# Reading a minibinder's interface with methylmalonyl-CoA epimerase

A phenylalanine on one of the target's strands, with histidines and branched hydrophobic residues nearby, is the landmark of this site. The target is a bacterial methylmalonyl-CoA epimerase, possibly a single domain of it, and the binder is a 66-residue, three-helix protein.

Target sequence: MIKKFNHISIAVSNLEKSKKVFEEIFNKKCDMEVDVPDQKVKVAMFDIGGVLFEIIQPTDMESSIAQFVDNRGNALHHIAVSVDDIQKTIEEFIAKGYRMIDQKPRMGAEGHPIAFMHPKSSDGILIEFVEEKEEKKNE

Starting binder: MSRYRRFIRRQIRRLARTLKERGAQEDYADRVLRMLDEDPDIDEDTLEALALILTIFLIEIARRRR

Co-folded model of the target and the binder:
Amino acid sequence: MIKKFNHISIAVSNLEKSKKVFEEIFNKKCDMEVDVPDQKVKVAMFDIGGVLFEIIQPTDMESSIAQFVDNRGNALHHIAVSVDDIQKTIEEFIAKGYRMIDQKPRMGAEGHPIAFMHPKSSDGILIEFVEEKEEKKNE
Amino acid sequence: MSRYRRFIRRQIRRLARTLKERGAQEDYADRVLRMLDEDPDIDEDTLEALALILTIFLIEIARRRR
């Protein structure tokens, strides 16, 4: 069912400071930085053992992500886990009484089906489920 | 409604409209916009989750274009 972590994302007030902290902790430079002006964020990313660790900074104090950081300090934004069958995963969680934001999977940006659990069911943490099926290696 | 609820609903609309302008997640964005129009009583935890989700989608688009 759940196979592995796909990515972990934290939101912070100061990307350059946090980037340096994690570069020291991980003993490596960040692998990628991206400005997202449309959404008024900056992102730095580390690939740690095949799991992407993202650090997001708001650049506009009037944005929802700035409010998130103001309310919580530097904090976990969301986690994503890979599953082999997302429809079955959704159905099983619903049957156990978990609240899902998505009752049915939606297509994600990478072309994989995704769904989100309501944070009330996961101790205040937004969880994204990503369906990943191994590509056949014999082409 | 409260000042915070007006703020977060406005931010969700902005995020959803930006997704539609980029041609991404349009069905999801439309569903969220309809939810906001049709249900003034959506709880704050759900509103906050929607804002996080739409932000995730927009960051993913930026990563793909790079």
């Amino acid at each position: 069912m759940i196979k592995k972590f796909n990515h972990i994302s934290i939101a912070v007030s100061n990307l350059e400071k946090s980037k340096k902290v994690f570069e020291e902790i991980f003993n490596k430079k960040c692998d990628m930085e991206v400005d997202v002006p449309d959404q008024k964020v900056k992102v730095a990313m580390f690939d740690i053992g095949g799991v992407l660790f993202e650090i997001i900074q708001p650049t506009d104090m009037e944005s929802s992500i700035a409010q998130f950081v103001d309310n919580r300090g530097n904090a976990l934004h969301h986690i994503a886990v890979s599953v082999d069958d997302i429809q079955k995963t959704i159905e099983e969680f619903i049957a156990k009484g978990y609240r899902m934001i998505d009752q049915k999977p939606r297509m994600g940006a990478e072309g994989h089906p995704i769904a989100f659990m309501h944070p009330k069911s996961s101790d205040g943490i937004l969880i994204e489920f990503v369906e990943e099926k191994e590509e056949k290696k014999n082409e | 409604m409260s000042r915070y609820r007006r703020f977060i609903r406005r931010q969700i609309r902005r995020l959803a409209r930006t997704l539609k302008e980029r041609g991404a997640q349009e069905d999801y964005a439309d569903r969220v916009l309809r939810m906001l129009d049709e249900d003034p009583d959506i709880d704050e935890d759900t509103l906050e989750a929607l804002a996080l989700i739409l932000t995730i989608f927009l960051i993913e688009i930026a990563r793909r274009r790079r």

All structures and binding changes here come from computer prediction, with nothing measured at the bench.

The landmark, target Phe116, lies against the binder's third helix. Each round mutates the reference, the best design so far. Mutated residues always belong to the binder, and the partners they touch belong to the target.

## The hydrophobic centre

Round 1 makes I53V+I56L. Binder Ile53 rests on Ile101, Phe116 and Leu126, and binder Ile56 on His77, His78 and Phe116. The predicted effect is strongly negative. Val53 no longer reaches Ile101, while Leu56 trades His77 for Glu128. Leucine's different branching may fit poorly here, though the mutations are not tested separately.

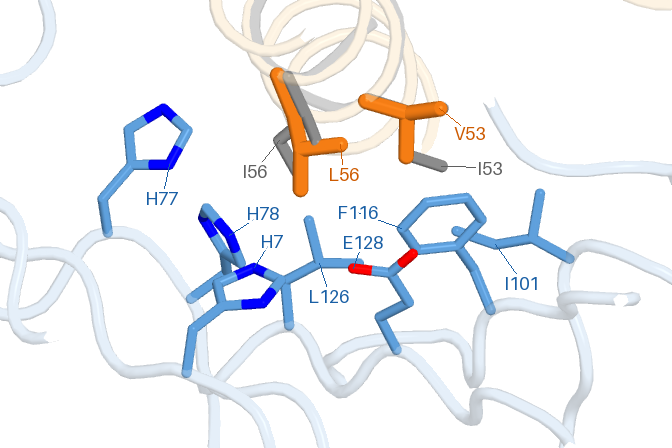
I53V+I56L near target His77, Phe116 and Glu128, with old side chains gray, new ones orange and target residues blue. Dashes in these pictures mark polar contacts in a single prediction; the description keeps to bonds found in a majority of the models.

Round 2 pairs the same valine with a first-helix mutation, L15I+I53V. Leu15 only grazes Gln39 and Ser64. The pair has a negative predicted effect. Ile15 retains just a faint touch on Ser64, and binder Phe7 and Leu58 lose contacts, suggesting that the helices sit differently.

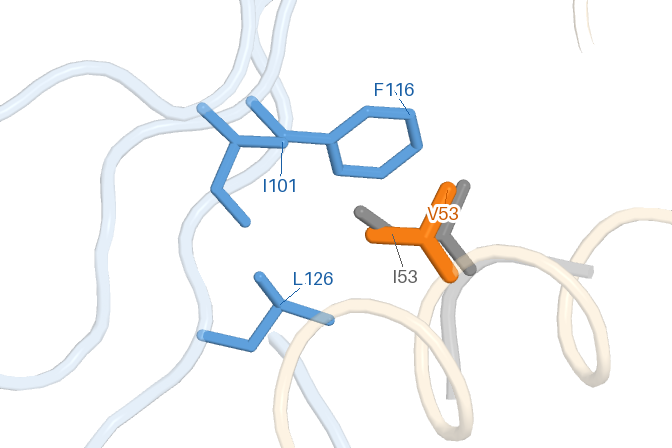
I53V beside target Ile101, Phe116 and Leu126.

In round 3, Q11K+L52F replaces Gln11, which hydrogen-bonds to the Glu62 backbone, and Leu52, which nestles against Phe68, His77 and Leu126. The predicted effect is large and negative. No reliable binding arrangement emerges, so crowding by the rigid phenylalanine ring is only a guess.

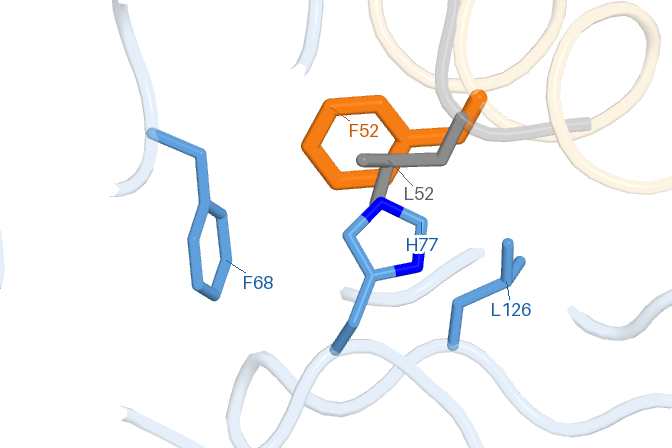
L52F among target Phe68, His77 and Leu126.

Round 4 tests Q25L+A49R. Gln25 hydrogen-bonds to the Met107 backbone, and little Ala49 sits against Pro119. Again the prediction is strongly negative, and the binder cannot be placed with confidence. Arginine may be too long for alanine's space, but leucine also gives up a hydrogen bond.

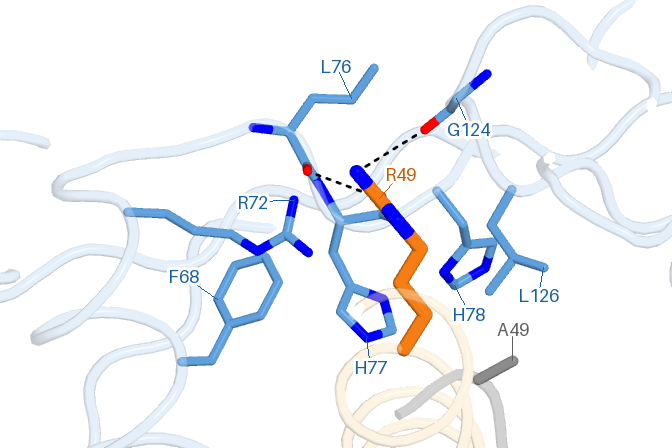
A49R with target Phe68, Arg72, His77 and Leu126.

## Around the target's Arg106 loop and strand

Round 5 introduces R22L+F57N. Arg22 forms a salt bridge with Asp38, and Phe57 lies on Ile114 and Phe116. The predicted effect is neutral, and the reference stays. Leu22 finds no lasting partner and Asn57 only brushes the surface, while binder Gln25 shifts its hydrogen bond to Arg106. Neither old side chain looks indispensable.

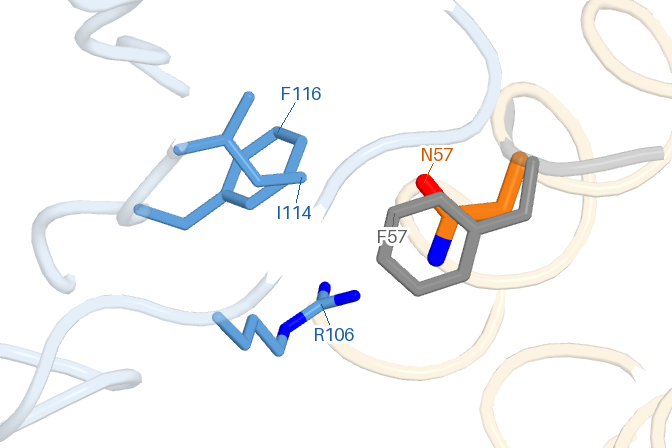
F57N near target Arg106, Ile114 and Phe116.

Round 6 combines T18E+Y28F+R64A. Thr18 skims Gln39, Tyr28 hydrogen-bonds to Asp102 and leans on Arg106, and Arg64 touches Glu110. The prediction hardly moves, so none is kept. Glu18 hydrogen-bonds to Gln39, Phe28 keeps Arg106 but loses Asp102, and Ala64 meets Ala109. Gains and losses may cancel.

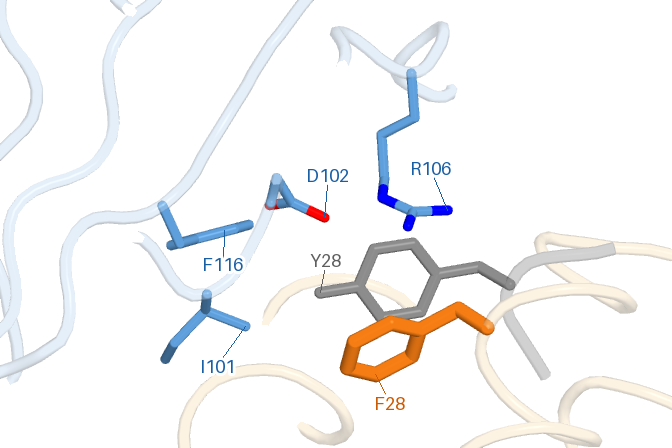
Y28F with target Asp102, Arg106 and Phe116.

Round 7 makes Y28F+L52M+I53V, altering the tyrosine by Asp102, the leucine against Phe68 and the isoleucine over Ile101 and Phe116. The predicted effect is positive, and this becomes the reference. Phe28 now covers Ile101, which Val53 releases, and Met52 keeps all of leucine's partners. Flexible methionine may settle more easily, or the ring may complement the smaller valine, but no single mutation can take the credit.

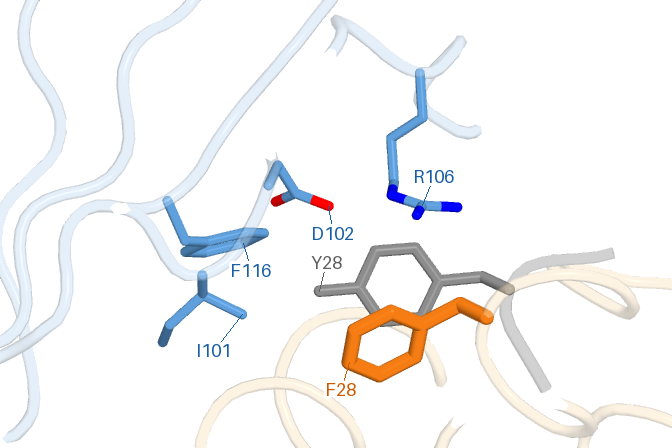
Y28F beside target Ile101, Asp102 and Arg106.

## Along the third helix

Round 8 tries I56V+E60R. Binder Ile56 touches His77, His78 and Phe116, while Glu60 sits near the similarly charged Glu128. The predicted effect comes out negative. Arg60 gains a salt bridge with Glu128 and a hydrogen bond to His7, but Val56 loses His77. That contact also vanished with leucine in round 1, so central packing may matter more than the new charge pair.

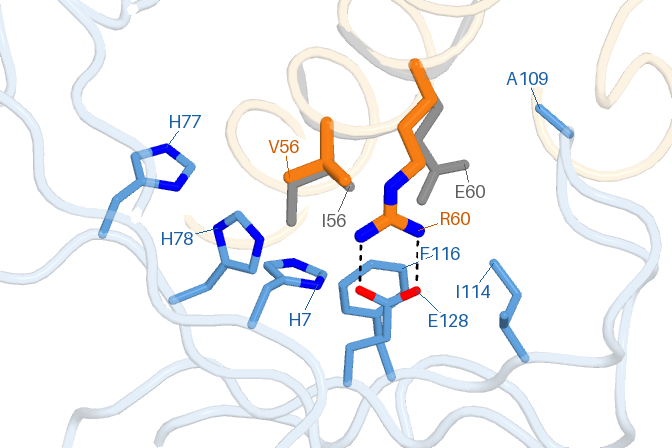
I56V+E60R near target His7, His77, His78 and Glu128.

Round 9 brings L15H+A49Y+T55N. In the reference, Leu15 touches Gln39, Ala49 meets Pro119, and Thr55 hydrogen-bonds to Gln39 and contacts Ile65. A large negative effect is predicted, with no dependable model of the complex. This repeats the pattern seen with arginine at 49, hinting at limited room, although other mutations accompany both.

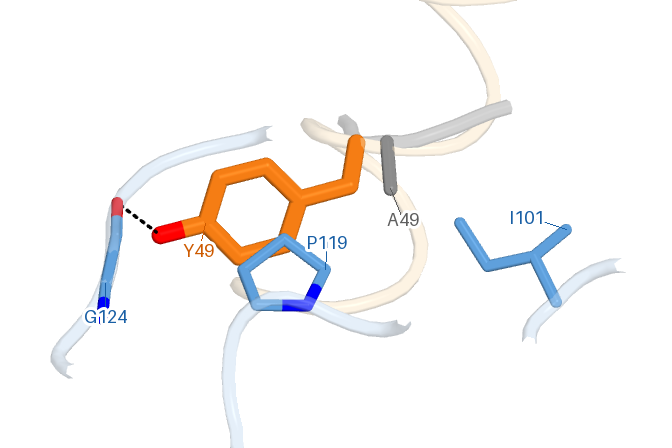
A49Y near target Ile101, Pro119 and Gly124.

In round 10, E48D+A62P shortens the glutamate that pairs with Arg72 and replaces the alanine against Val36. The effect on predicted binding is negative. Asp48 scarcely reaches Arg72, and Pro62 leaves Val36 as nearby contacts rearrange. Proline lacks the backbone NH that a helix uses for hydrogen bonding, so it probably distorts this end.

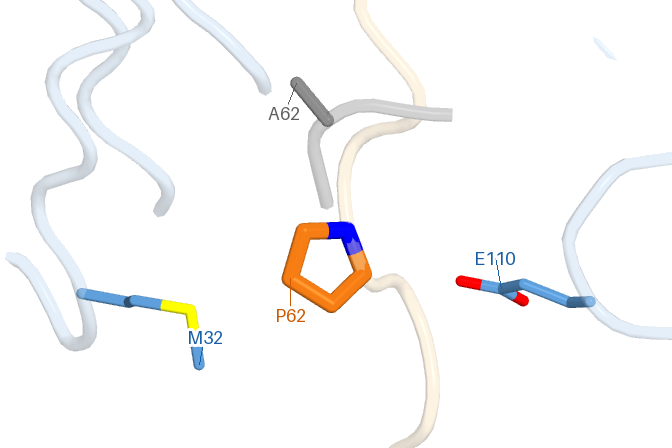
A62P near target Met32 and Glu110, with the old binder overlaid on the new pose.

Round 11, E48Y+R66K, changes that same Arg72 partner and the terminal Arg66, which lies on Val34. Here the predicted effect is strongly negative. Lys66 still touches Val34, whereas Tyr48 loses the salt bridge and only grazes Asn71. Together with round 10, this suggests that position 48 needs both negative charge and reach.

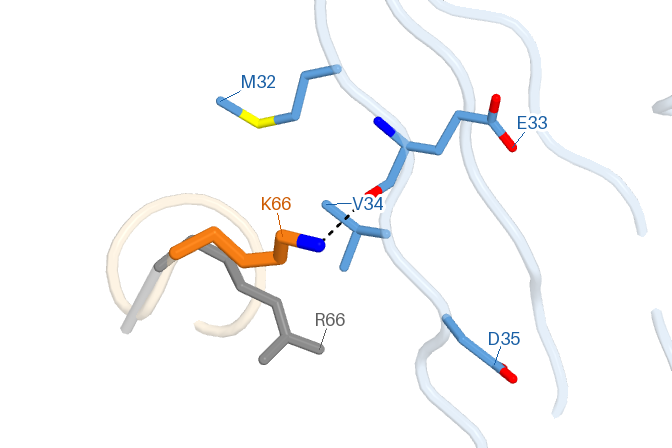
R66K beside target Met32, Glu33, Val34 and Asp35.

Round 12 makes V53A+L58N. Val53 contacts Phe116 and Leu126, and Leu58 contacts Asp38 and Gln39. The prediction turns sharply negative. Ala53 loses Leu126 and Asn58 loses Asp38, so removing hydrophobic bulk at both positions probably leaves the interface underfilled.

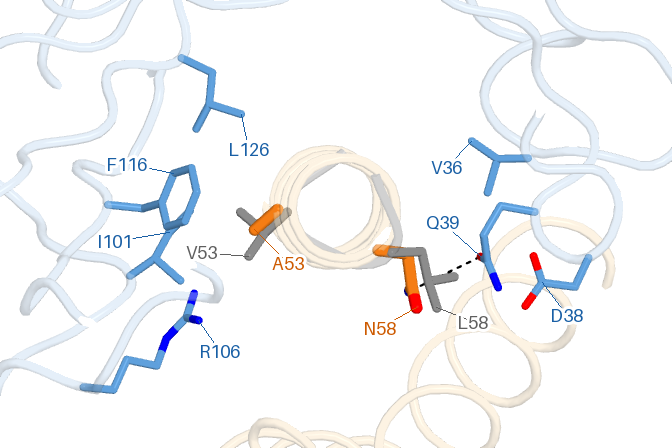
V53A+L58N with target Asp38, Gln39, Phe116 and Leu126.

## The Ser64 and Phe116 sides of the site

Round 13 tests Q11M+F57D. Gln11 bonds to the Glu62 backbone and touches Ser63 and Ser64, while Phe57 now rests on Arg106 and Phe116. The predicted effect is positive, and both mutations carry forward. Met11 keeps the serine contacts without the hydrogen bond, and Asp57 forms a salt bridge with Arg106. Uncharged asparagine made no such pair in round 5, so charge is a plausible explanation, though methionine may contribute.

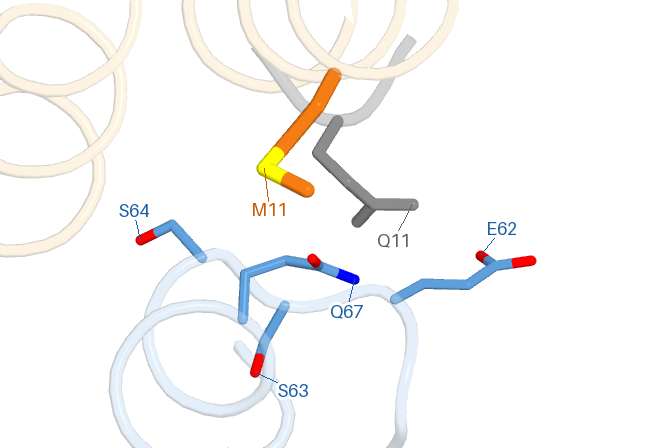
Q11M beside target Glu62, Ser63, Ser64 and Gln67.

Round 14 introduces Y4Q+M52N+R64N. Tyr4 brushes Gln67, Met52 contacts Phe68, His77 and Leu126, and Arg64 hydrogen-bonds to the Ala109 backbone. The net predicted effect is neutral, leaving the reference unchanged. Gln4 and Asn64 behave much like their predecessors. Asn52 hydrogen-bonds to Ser64 and His77, which may repay its lost hydrophobic contacts.

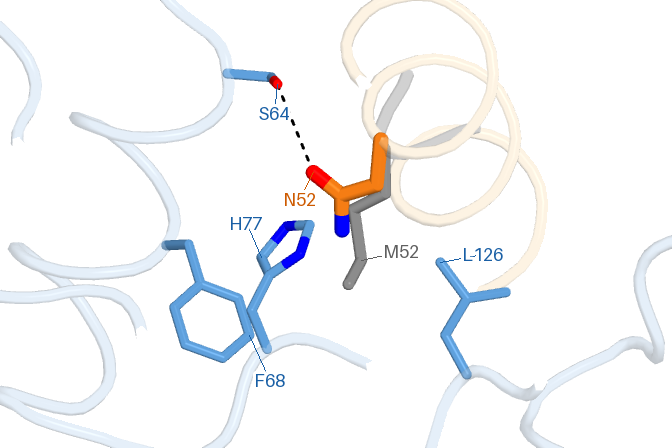
M52N among target Ser64, Phe68, His77 and Leu126.

Round 15, L15F+V53I, enlarges the leucine that skims Gln39 and the valine on Phe116 and Leu126. A negative effect is predicted. Phe15 presses on Gln39 and Ile53 regains Ile101, so the contacts do not explain the decline. One possibility is that the extra bulk crowds the binder's own helices.

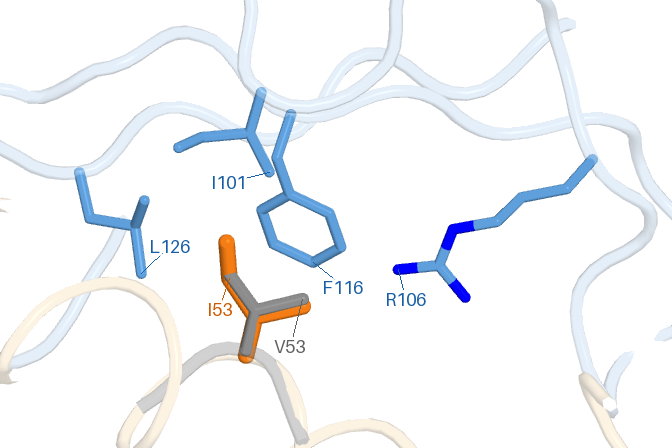
V53I beside target Ile101, Phe116 and Leu126.

## The target's edge from Asp35 to Gln39

Round 16 makes T18Q+R66Q. Thr18 hardly reaches Gln39, and Arg66 now has no steady partner. The predicted effect is positive, giving a new reference. Gln18 hydrogen-bonds to Gln39, Gln66 to the Asp35 backbone, and binder Arg14 to the Glu62 backbone. Glutamine's reach and neutral amide seem to suit this edge, although Glu18 also bonded to Gln39 in round 6 without a net gain.

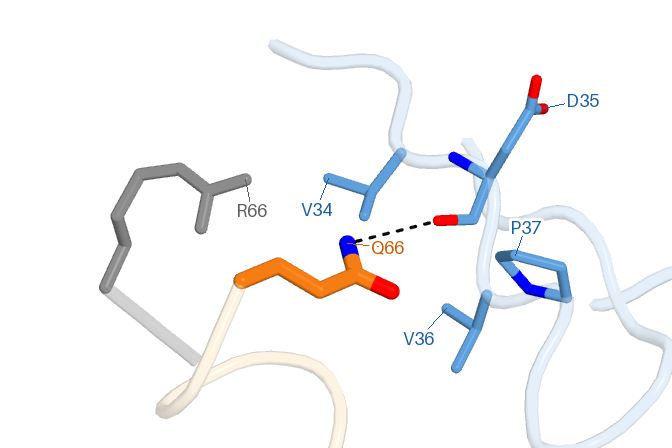
R66Q along target Val34 to Pro37, with the old binder overlaid on the new pose.

Round 17 tries E60H+Q66K, replacing the glutamate near Glu128 and the glutamine bonded to Asp35. The predicted effect is negative. His60 makes only glancing contacts and Lys66 has no consistent partner. Losing the backbone hydrogen bond may be the cost, and once more, removing the apparent repulsion at 60 brings no net benefit.

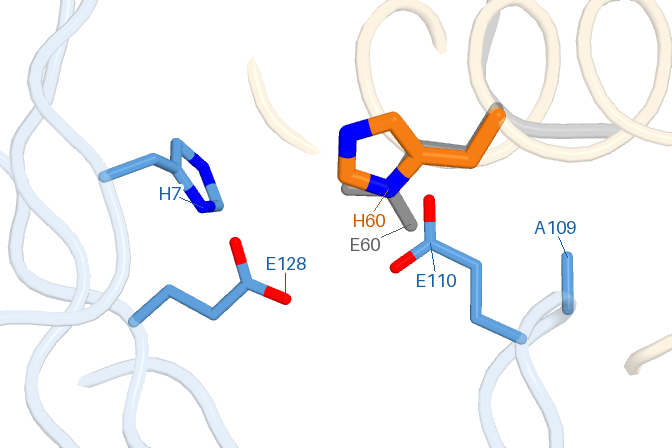
E60H near target His7, Ala109, Glu110 and Glu128.

## The whole interface

The best design is the round 16 reference, carrying Q11M+T18Q+Y28F+L52M+I53V+F57D+R66Q. Its interface is modelled with confidence, and its predicted improvement over the start is large.

Final binder: MSRYRRFIRRMIRRLARQLKERGAQEDFADRVLRMLDEDPDIDEDTLEALAMVLTIDLIEIARRRQ

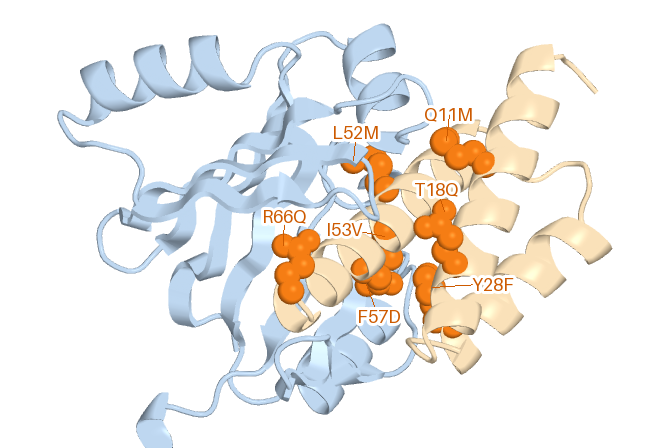
The final complex, with the target pale blue, the binder pale orange and side chains that differ from the start as orange spheres.

The predictions favor a closely fitted third helix over target Phe116, Leu126, His77 and His78. On the binder, that means a small residue at 49, valine at 53 with Phe28 covering target Ile101, isoleucine at 56 and leucine at 58. Position 52 accommodates methionine or a hydrogen-bonding asparagine.

Around this centre, they favor binder Glu48 and Asp57 facing target Arg72 and Arg106, methionine at 11 against target Ser64, and glutamines at 18 and 66 reaching target Gln39 and the Asp35 backbone.

They disfavor designs with bulky residues at 49, a ring at 52, alanine at 53, proline at 62, lysine at 66, or replacements for Leu15, Glu48, Ile56 and Glu60. Because every round changes several residues together, these preferences are best read as predictions about combinations.